Engineer: The target is a ribonuclease H-like protein from the spider Stegodyphus dumicola, possibly one domain of it: MSQDLRVRDTGGANTISIFTDGSKINEEAGCAFISHYHDKVLETWKGYLGLNRSVFQAEAVALRQAITAAMKFVDQEVCIFSDSQSAIFALRDPFHPSPIIADIQCLLKENAHDCNIQILWIKAHVGHRGNEDADTLAKEAAKNIGAQDVQIPLPKSYLKRVCRIKSQQQWQEERGMGLYIARP
The starting binder is a 67-residue minibinder: MSDLFDNSALILQIANGRLTALAFDDAVVRVLSYTREELEAMRRRGEKPPGFSDEDLRRAFRLFEEQ

Structure prediction before any mutation:
Amino acid sequence: MSQDLRVRDTGGANTISIFTDGSKINEEAGCAFISHYHDKVLETWKGYLGLNRSVFQAEAVALRQAITAAMKFVDQEVCIFSDSQSAIFALRDPFHPSPIIADIQCLLKENAHDCNIQILWIKAHVGHRGNEDADTLAKEAAKNIGAQDVQIPLPKSYLKRVCRIKSQQQWQEERGMGLYIARP
Amino acid sequence: MSDLFDNSALILQIANGRLTALAFDDAVVRVLSYTREELEAMRRRGEKPPGFSDEDLRRAFRLFEEQ
């Protein structure tokens, strides 16, 4: 078993490091990334997803945006860090139902030979400054502070719940009014 | 360290004699791209792409043959 501590422990002497995170505050979702080179911030990005989007969607959008940003670096190693096991595990499933995961897989499929990208899972709350900065930016993004609007569809689970509630309300109104209207 | 992944690969595409894949190893996802010729040379040397199982490699060559 070979262990390469420099690959694991570094944003790299010549490596660009991109930390991603997603957050949800008061039912509003936001996401962000922050990139570093030689321990200096290169770029930050904040995306506001809005009401009733999931944390998974926020984390996946942050990954998609980070991967897109990484592809502009030719002949440069880019390490993208995420603390989301669920988003990273989703990349293993070629039939994953999320269109955001499908977008990521498509981006990587189309550009793999032109890029040098690794995606690394990191444990939250272990003192990585970049991960803490990304968390702060994602929380700002969820409050729509200096964030770009990101158009993403409502999650399937939310839509199912709304449809069920509307059906229940309609049935209750029909019974409460004494009406018997058959639905086809 | 967490055993997030057992060495495995997801083949995203085989097109124009080139395989693209994601390799999952420990806590790392690597983006990989190889021509058929590169994979054949690796196999002759007794080597595999990082994170590929023997089954992943057999599947890759089977998919090339289906092109």
Which part of the target does it sit on, and how far can the answers be trusted?

Analyst: It covers two target helices, around Ile88 to Arg92 and Gln105 to Glu110, and runs along the target strand from Ile117 to Trp121. Loop residues Pro94, Ala112, His113 and Cys115 complete the site. The binder lays its third strand beside that target strand, while its first two strands and N-terminal loop face the helices and loops. All structures and all effects on binding here are computed by a prediction model; none is a laboratory measurement.

Engineer: Start with L4H/Q13M, one substitution in the N-terminal loop and one on the first strand. How does the pair fare?

Analyst: It is expected to be a much weaker binder, so the starting design stays the incumbent. Leu4 had rested on the target's Gln85, Phe89 and Trp121, and Gln13 on its Lys109. The model can't place the variant reliably, so its new contacts can't be read. Histidine is more polar than leucine and may suit that greasy, aromatic patch less well, but the two substitutions came together and neither can be blamed alone.

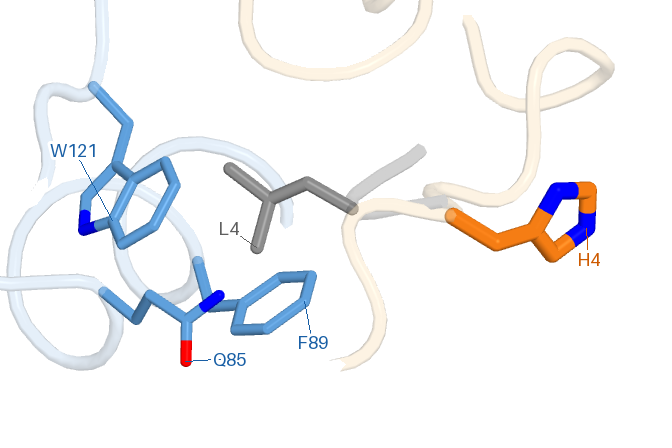
Close-up of L4H, with the old side chain in gray, the new one in orange and the target's Gln85, Phe89 and Trp121 in blue. In every panel, a dashed line is a polar contact in that particular model; some don't hold up in repeat predictions, and the text doesn't count them.

Engineer: Next is L10Y/R18I, on the first and second strands. Does it change the picture?

Analyst: This variant scores below the incumbent in the predictions, and it is dropped. Leu10 had sat against the target's Pro94; Tyr10 turns to Arg92 instead. Ile18 still reaches His113, as Arg18 did. Elsewhere, the binder's Phe5 loses Arg92 while Leu22 picks up Leu91. The lost Pro94 contact may matter, but the pair doesn't show which substitution is responsible.

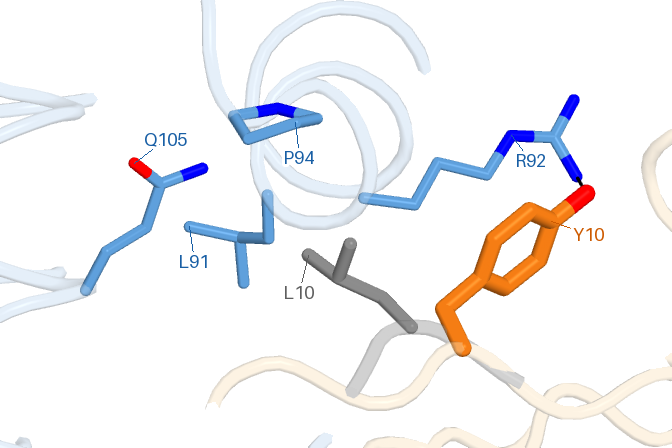
Close-up of L10Y, with the target's Leu91, Arg92, Pro94 and Gln105.

Engineer: What about T20A, on the second strand?

Analyst: T20A is expected to help, and it becomes the incumbent. Thr20 had lain against the target's Ala112; the smaller Ala20 only grazes Ala112 and Lys109. Contact thins rather than grows, so the contacts don't explain the gain. One possibility is that a small, nonpolar side chain is simply easier to accommodate beside an alanine.

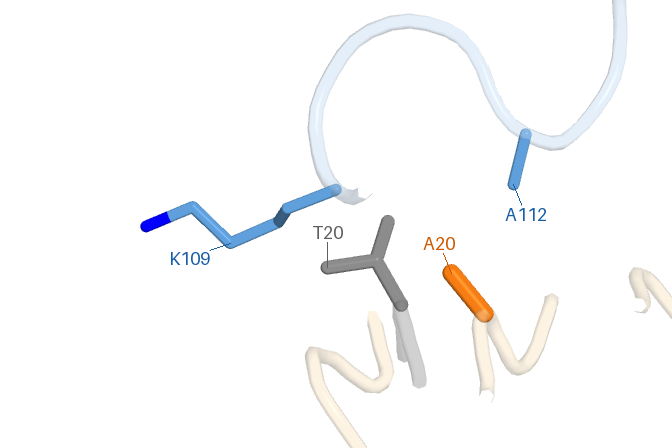
Close-up of T20A, with the target's Lys109 and Ala112.

Engineer: M42W lies on the binder's helix. What does it do?

Analyst: It is expected to hurt badly, so T20A remains the incumbent. Met42 has no lasting contact with the target, and the variant has no trustworthy placement, so the interface offers no explanation. Tryptophan is much bulkier than methionine, and it may disturb the binder itself.

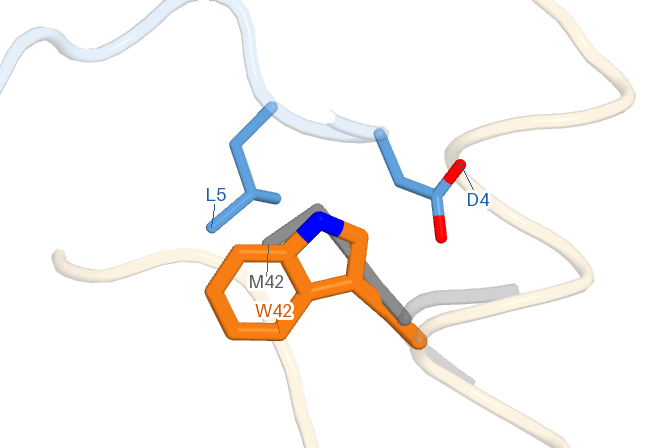
Close-up of M42W, laid onto the earlier design's pose, with the target's Asp4 and Leu5.

Engineer: Then V28R/M42L, joining the third strand and the helix. Better or worse than T20A alone?

Analyst: Better: the variant scores above the incumbent in the predictions and replaces it. Val28 had touched the target's Leu120. Arg28 keeps that contact and adds a hydrogen bond to Gln118, which a long, polar side chain can offer and valine can't. Residue 42 touches nothing on the target before or after. The new bond is a plausible source of the gain, but M42L could contribute too.

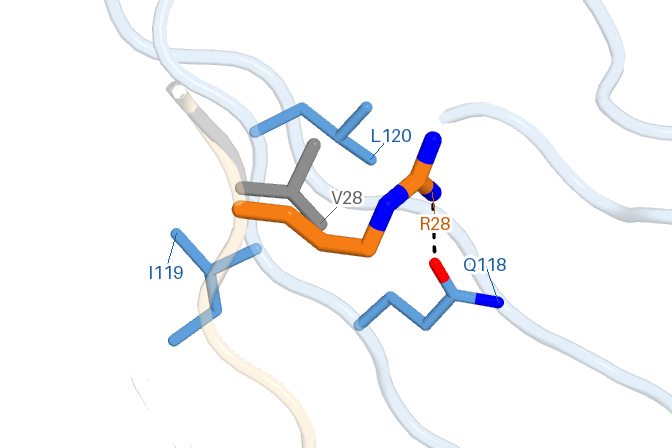
Close-up of V28R, with the target's Gln118, Ile119 and Leu120.

Engineer: Q13G removes a whole side chain from the first strand. What is the prediction?

Analyst: Q13G is expected to be a stronger binder, and it is carried forward. Gln13 had leaned on the target's Lys109, which Gly13 scarcely meets. Its neighbors do more: Leu12 now reaches Gln105, and Ala15 touches Lys109 and Glu110. Losing the bulk at 13 may let the strand settle closer, though that is an inference.

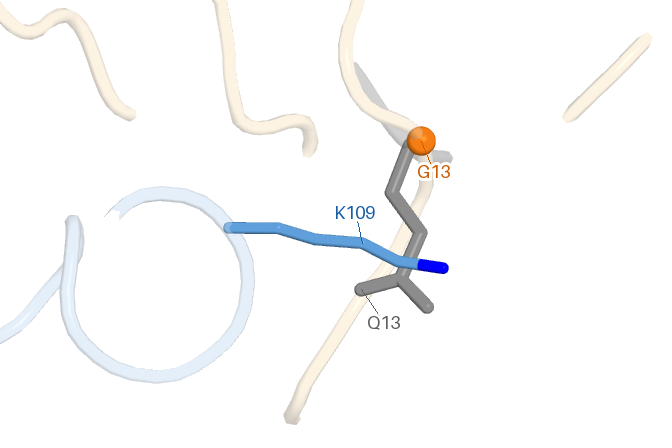
Close-up of Q13G, with the target's Lys109.

Engineer: Back to position 28 on the third strand, with R28S.

Analyst: No real change is predicted, so the incumbent stays. Ser28 keeps the hydrogen bond to the target's Gln118 but gives up Leu120, and the binder's Val29 loses its side-chain contact with Ile119. Serine is polar like arginine but far shorter, so the extra length seems to add little here.

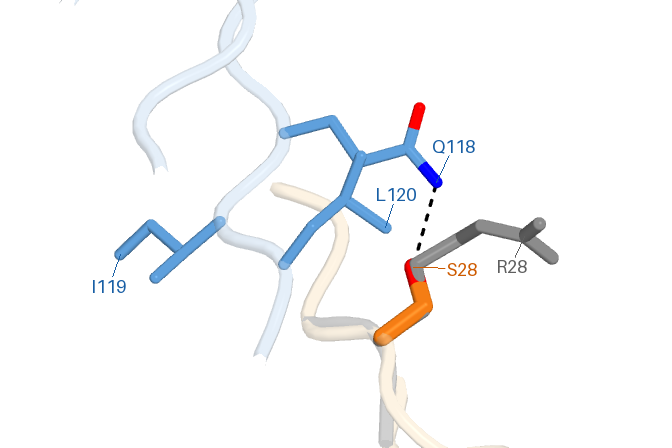
Close-up of R28S, with the target's Gln118, Ile119 and Leu120.

Engineer: One residue along, V29L. Does a larger greasy side chain help?

Analyst: No, it is expected to be a far weaker binder and is set aside. Val29 sits on the target's Ile119 and pairs with it backbone to backbone. Leu29 keeps both and adds Leu91 and Arg92, yet the whole pose shifts. Phe5 loses Ile88, Ala15 loses Lys109, and the Asn16 side chain loses its hydrogen bond to the backbone of Glu110. The shift probably costs more than the added contacts return.

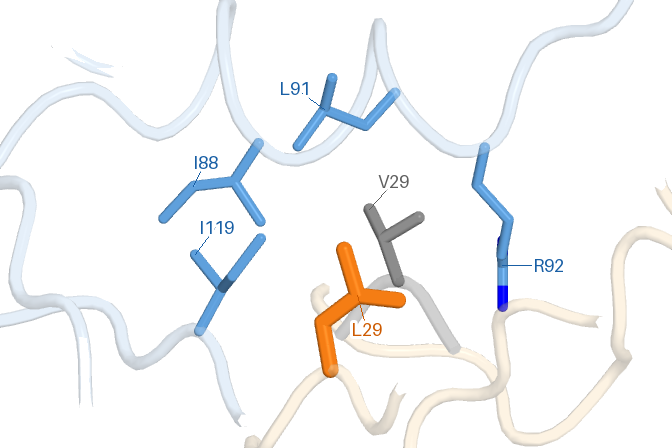
Close-up of V29L, with the target's Ile88, Leu91, Arg92 and Ile119.

Engineer: And R28G, which leaves position 28 with no side chain at all?

Analyst: It scores level with the incumbent, which is kept. The hydrogen bond to the target's Gln118 and the contact with Leu120 both go, leaving a light touch on Ile119. Arg18 also loses His113 and Ala27 loses Trp121, while Val31 gains Leu108. If even glycine is tolerated, the side chain at 28 is probably not a major source of predicted affinity.

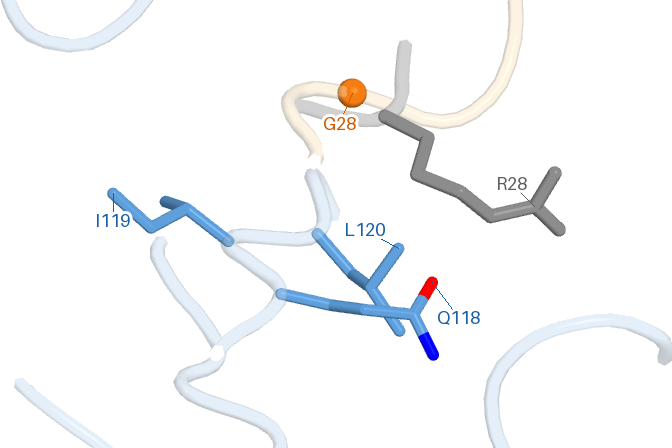
Close-up of R28G, with the target's Gln118, Ile119 and Leu120.

Engineer: R18S revisits position 18 on the second strand, this time alone. What happens?

Analyst: It is expected to hurt severely, and the incumbent stands. Arg18 rests on the target's His113, whereas Ser18 reaches nothing, most likely because it is too short. The losses spread: Phe5 leaves Ile88, Leu10 leaves Pro94 and Leu12 leaves Gln105. Ile11 gains Arg92 and Pro94, evidently without making up for them.

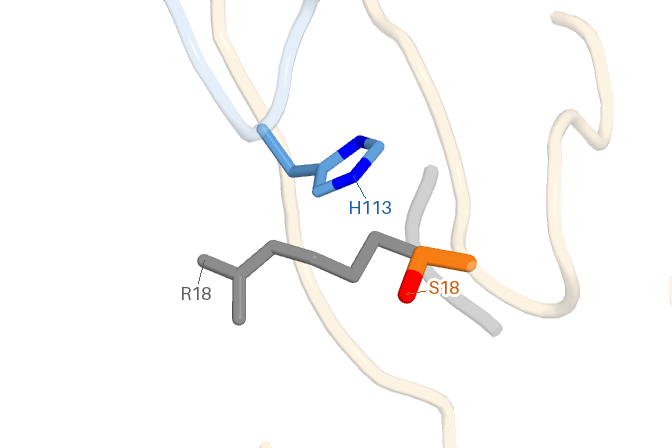
Close-up of R18S, with the target's His113.

Engineer: V29I puts a different greasy side chain at 29. Same result as leucine?

Analyst: No, this one is predicted to match the incumbent, which therefore stays. Ile29 keeps the backbone pairing and the contact with the target's Ile119, and adds Ile88 and Leu91. Isoleucine and leucine are the same size, so bulk alone can't explain why they differ; the shape of the side chain may.

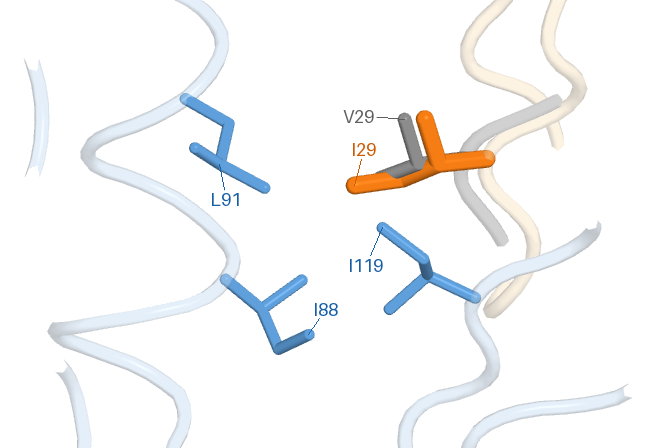
Close-up of V29I, with the target's Ile88, Leu91 and Ile119.

Engineer: L12D places a charge on the first strand. What is expected?

Analyst: A much weaker binder, so it goes no further. Leu12 lies across the target's Gln105, Leu108 and Lys109. With aspartate, the model finds no dependable placement. A small, charged side chain is likely a poor substitute for a greasy one against Leu108, even with Lys109 nearby.

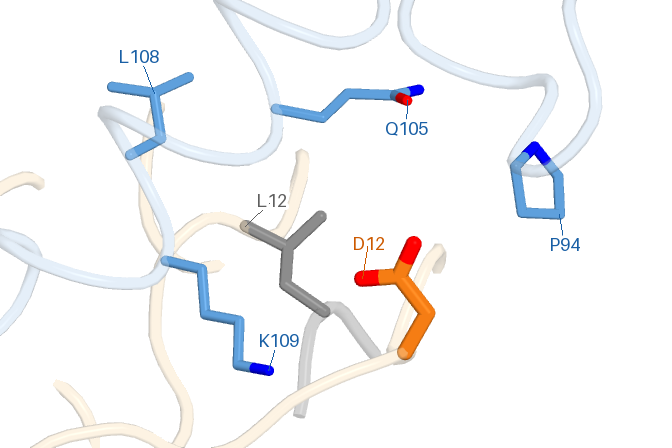
Close-up of L12D, laid onto the earlier design's pose, with the target's Pro94, Gln105, Leu108 and Lys109.

Engineer: F24S, on the second strand, swaps an aromatic ring for a small polar group. Does it hold up?

Analyst: It scores below the incumbent in the predictions and is not kept. Phe24 covers the target's Leu91 and Arg92. Ser24 forms a hydrogen bond to Arg92 but no longer touches Leu91 itself, although Leu22 does. Asn16 also loses its hydrogen bonds to His113 and to the backbone of Glu110. One polar bond probably can't replace the broad greasy surface of the ring.

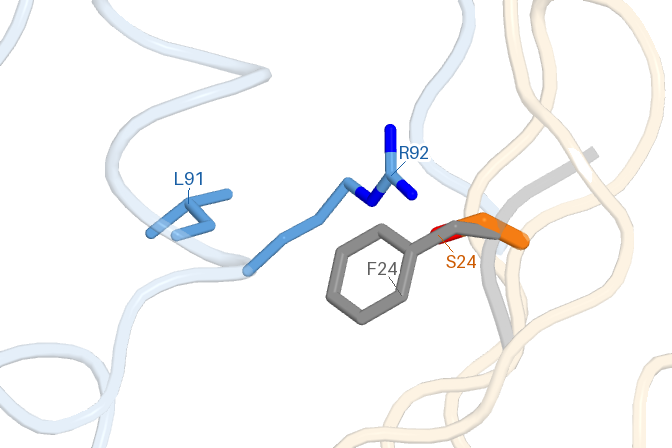
Close-up of F24S, with the target's Leu91 and Arg92.

Engineer: Position 28 again, with R28N. Any difference?

Analyst: None to speak of, and the incumbent remains. Asn28 still touches the target's Leu120, but its side chain now bonds to the backbone of Trp121 rather than to Gln118. Ala27 loses its backbone pairing with Trp121 and gains Phe89, and Phe5 loses Ile88. These exchanges appear to balance out.

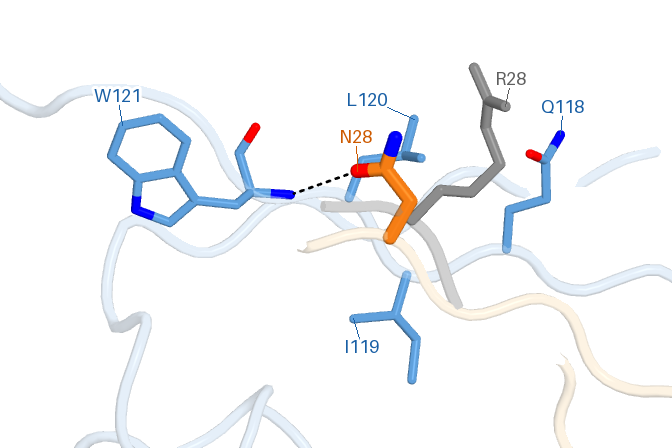
Close-up of R28N, with the target's Gln118, Ile119, Leu120 and Trp121.

Engineer: D6E/R28Y pairs a loop substitution with an aromatic at 28. Where does it land?

Analyst: About even with the incumbent in the predictions, so nothing changes hands. Tyr28 keeps the target's Leu120 without the hydrogen bond to Gln118. Asp6 had only brushed Arg92, and Glu6 has no lasting contact. Both sites look tolerant, although opposing small effects could be hidden in the pair.

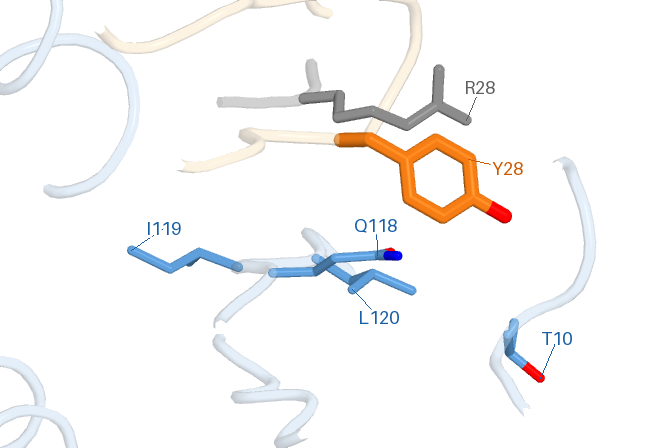
Close-up of R28Y, with the target's Thr10, Gln118, Ile119 and Leu120.

Engineer: R30P sits in the middle of the third strand. What does the model say?

Analyst: It is expected to hurt a great deal, and it is rejected. Arg30 only skims the target's Ile117 and Gln118, so lost side-chain contact is an unlikely cause. The variant can't be placed with confidence. Proline generally fits poorly inside a strand, and this is the strand that pairs with the target.

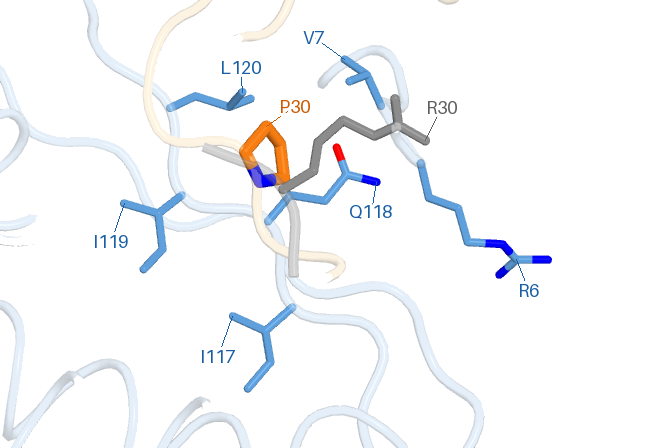
Close-up of R30P, with the target's Arg6, Val7, Ile117, Gln118, Ile119 and Leu120.

Engineer: V31I is on the same strand and slightly larger. Is there a gain?

Analyst: No gain and no loss is predicted, so the incumbent holds. Ile31 keeps the target's Ala112 and Ile117 and adds Leu108, as a larger greasy side chain might. The backbone pairing with Ile117 disappears from the model, which may offset that addition.

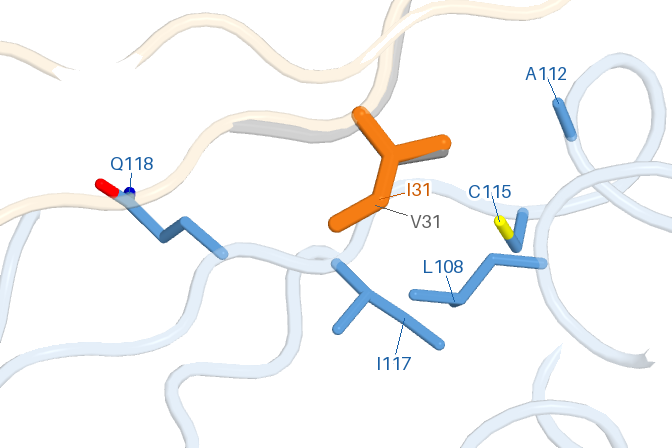
Close-up of V31I, with the target's Leu108, Ala112, Cys115, Ile117 and Gln118.

Engineer: L12A/F24L trims two greasy residues on neighboring strands. How does it do?

Analyst: It is expected to be a far weaker binder, and the incumbent is unchanged. Leu12 had covered the target's Gln105, Leu108 and Lys109, and Phe24 its Leu91 and Arg92. No reliable placement emerges for the variant. Both new side chains are smaller, so lost greasy surface is a reasonable suspect, but the shares can't be separated.

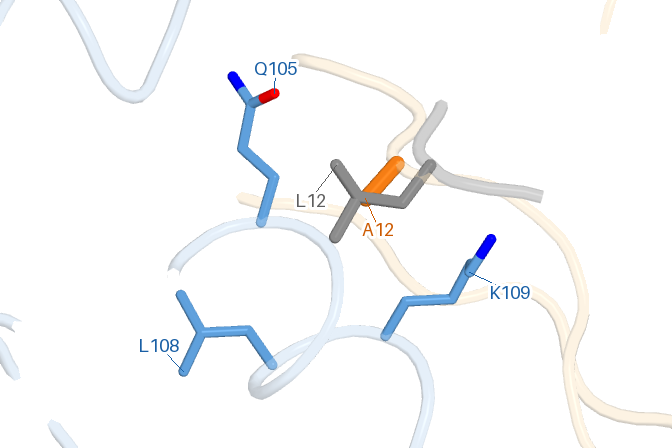
Close-up of L12A, with the target's Gln105, Leu108 and Lys109.

Engineer: So which design comes out on top?

Analyst: The one carrying T20A, V28R, M42L and Q13G, which is predicted to be a far stronger binder than the start: MSDLFDNSALILGIANGRLAALAFDDARVRVLSYTREELEALRRRGEKPPGFSDEDLRRAFRLFEEQ

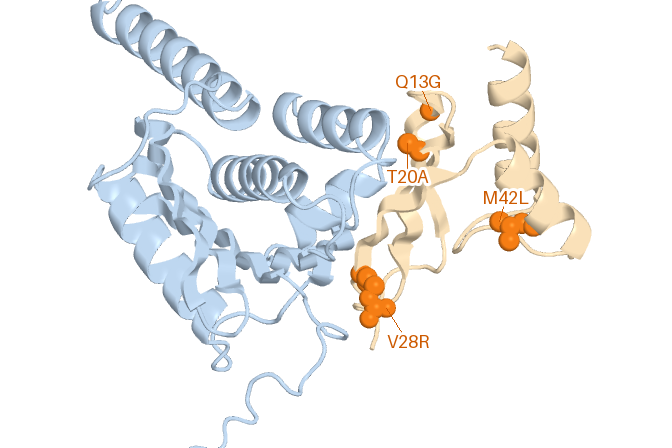
The whole final complex, with the target in pale blue, the binder in pale orange and the side chains that differ from the start as orange spheres.

Engineer: What does this target want from a binder?

Analyst: The predictions favor a greasy core facing the two helices. Position 12 wants a large nonpolar side chain against Leu108; aspartate there is strongly disfavored, and alanine is suspect. Position 24 favors phenylalanine over serine across Leu91 and Arg92, with leucine untested on its own. Leucines at 4 and 10 look worth keeping, though their substitutions were only tried in pairs.

Position 18 needs reach toward His113. Arginine provides it, serine doesn't, and isoleucine's own effect is unresolved.

Along the target's 117 to 121 strand, the third strand should stay intact, so proline at 30 is best avoided. Position 29 accepts valine or isoleucine but not leucine, and 31 accepts either valine or isoleucine. Position 28 is permissive: arginine, serine, glycine and asparagine come out level, as does tyrosine alongside D6E. It is a place to adjust other properties rather than to seek affinity.

Small residues are favored at 13 and 20, where glycine and alanine improved the predictions despite lighter contact of their own. On the helix, tryptophan at 42 is one to avoid, while leucine is acceptable at least together with V28R. More contact is not always better here: the predictions favor substitutions that leave the overall pose undisturbed.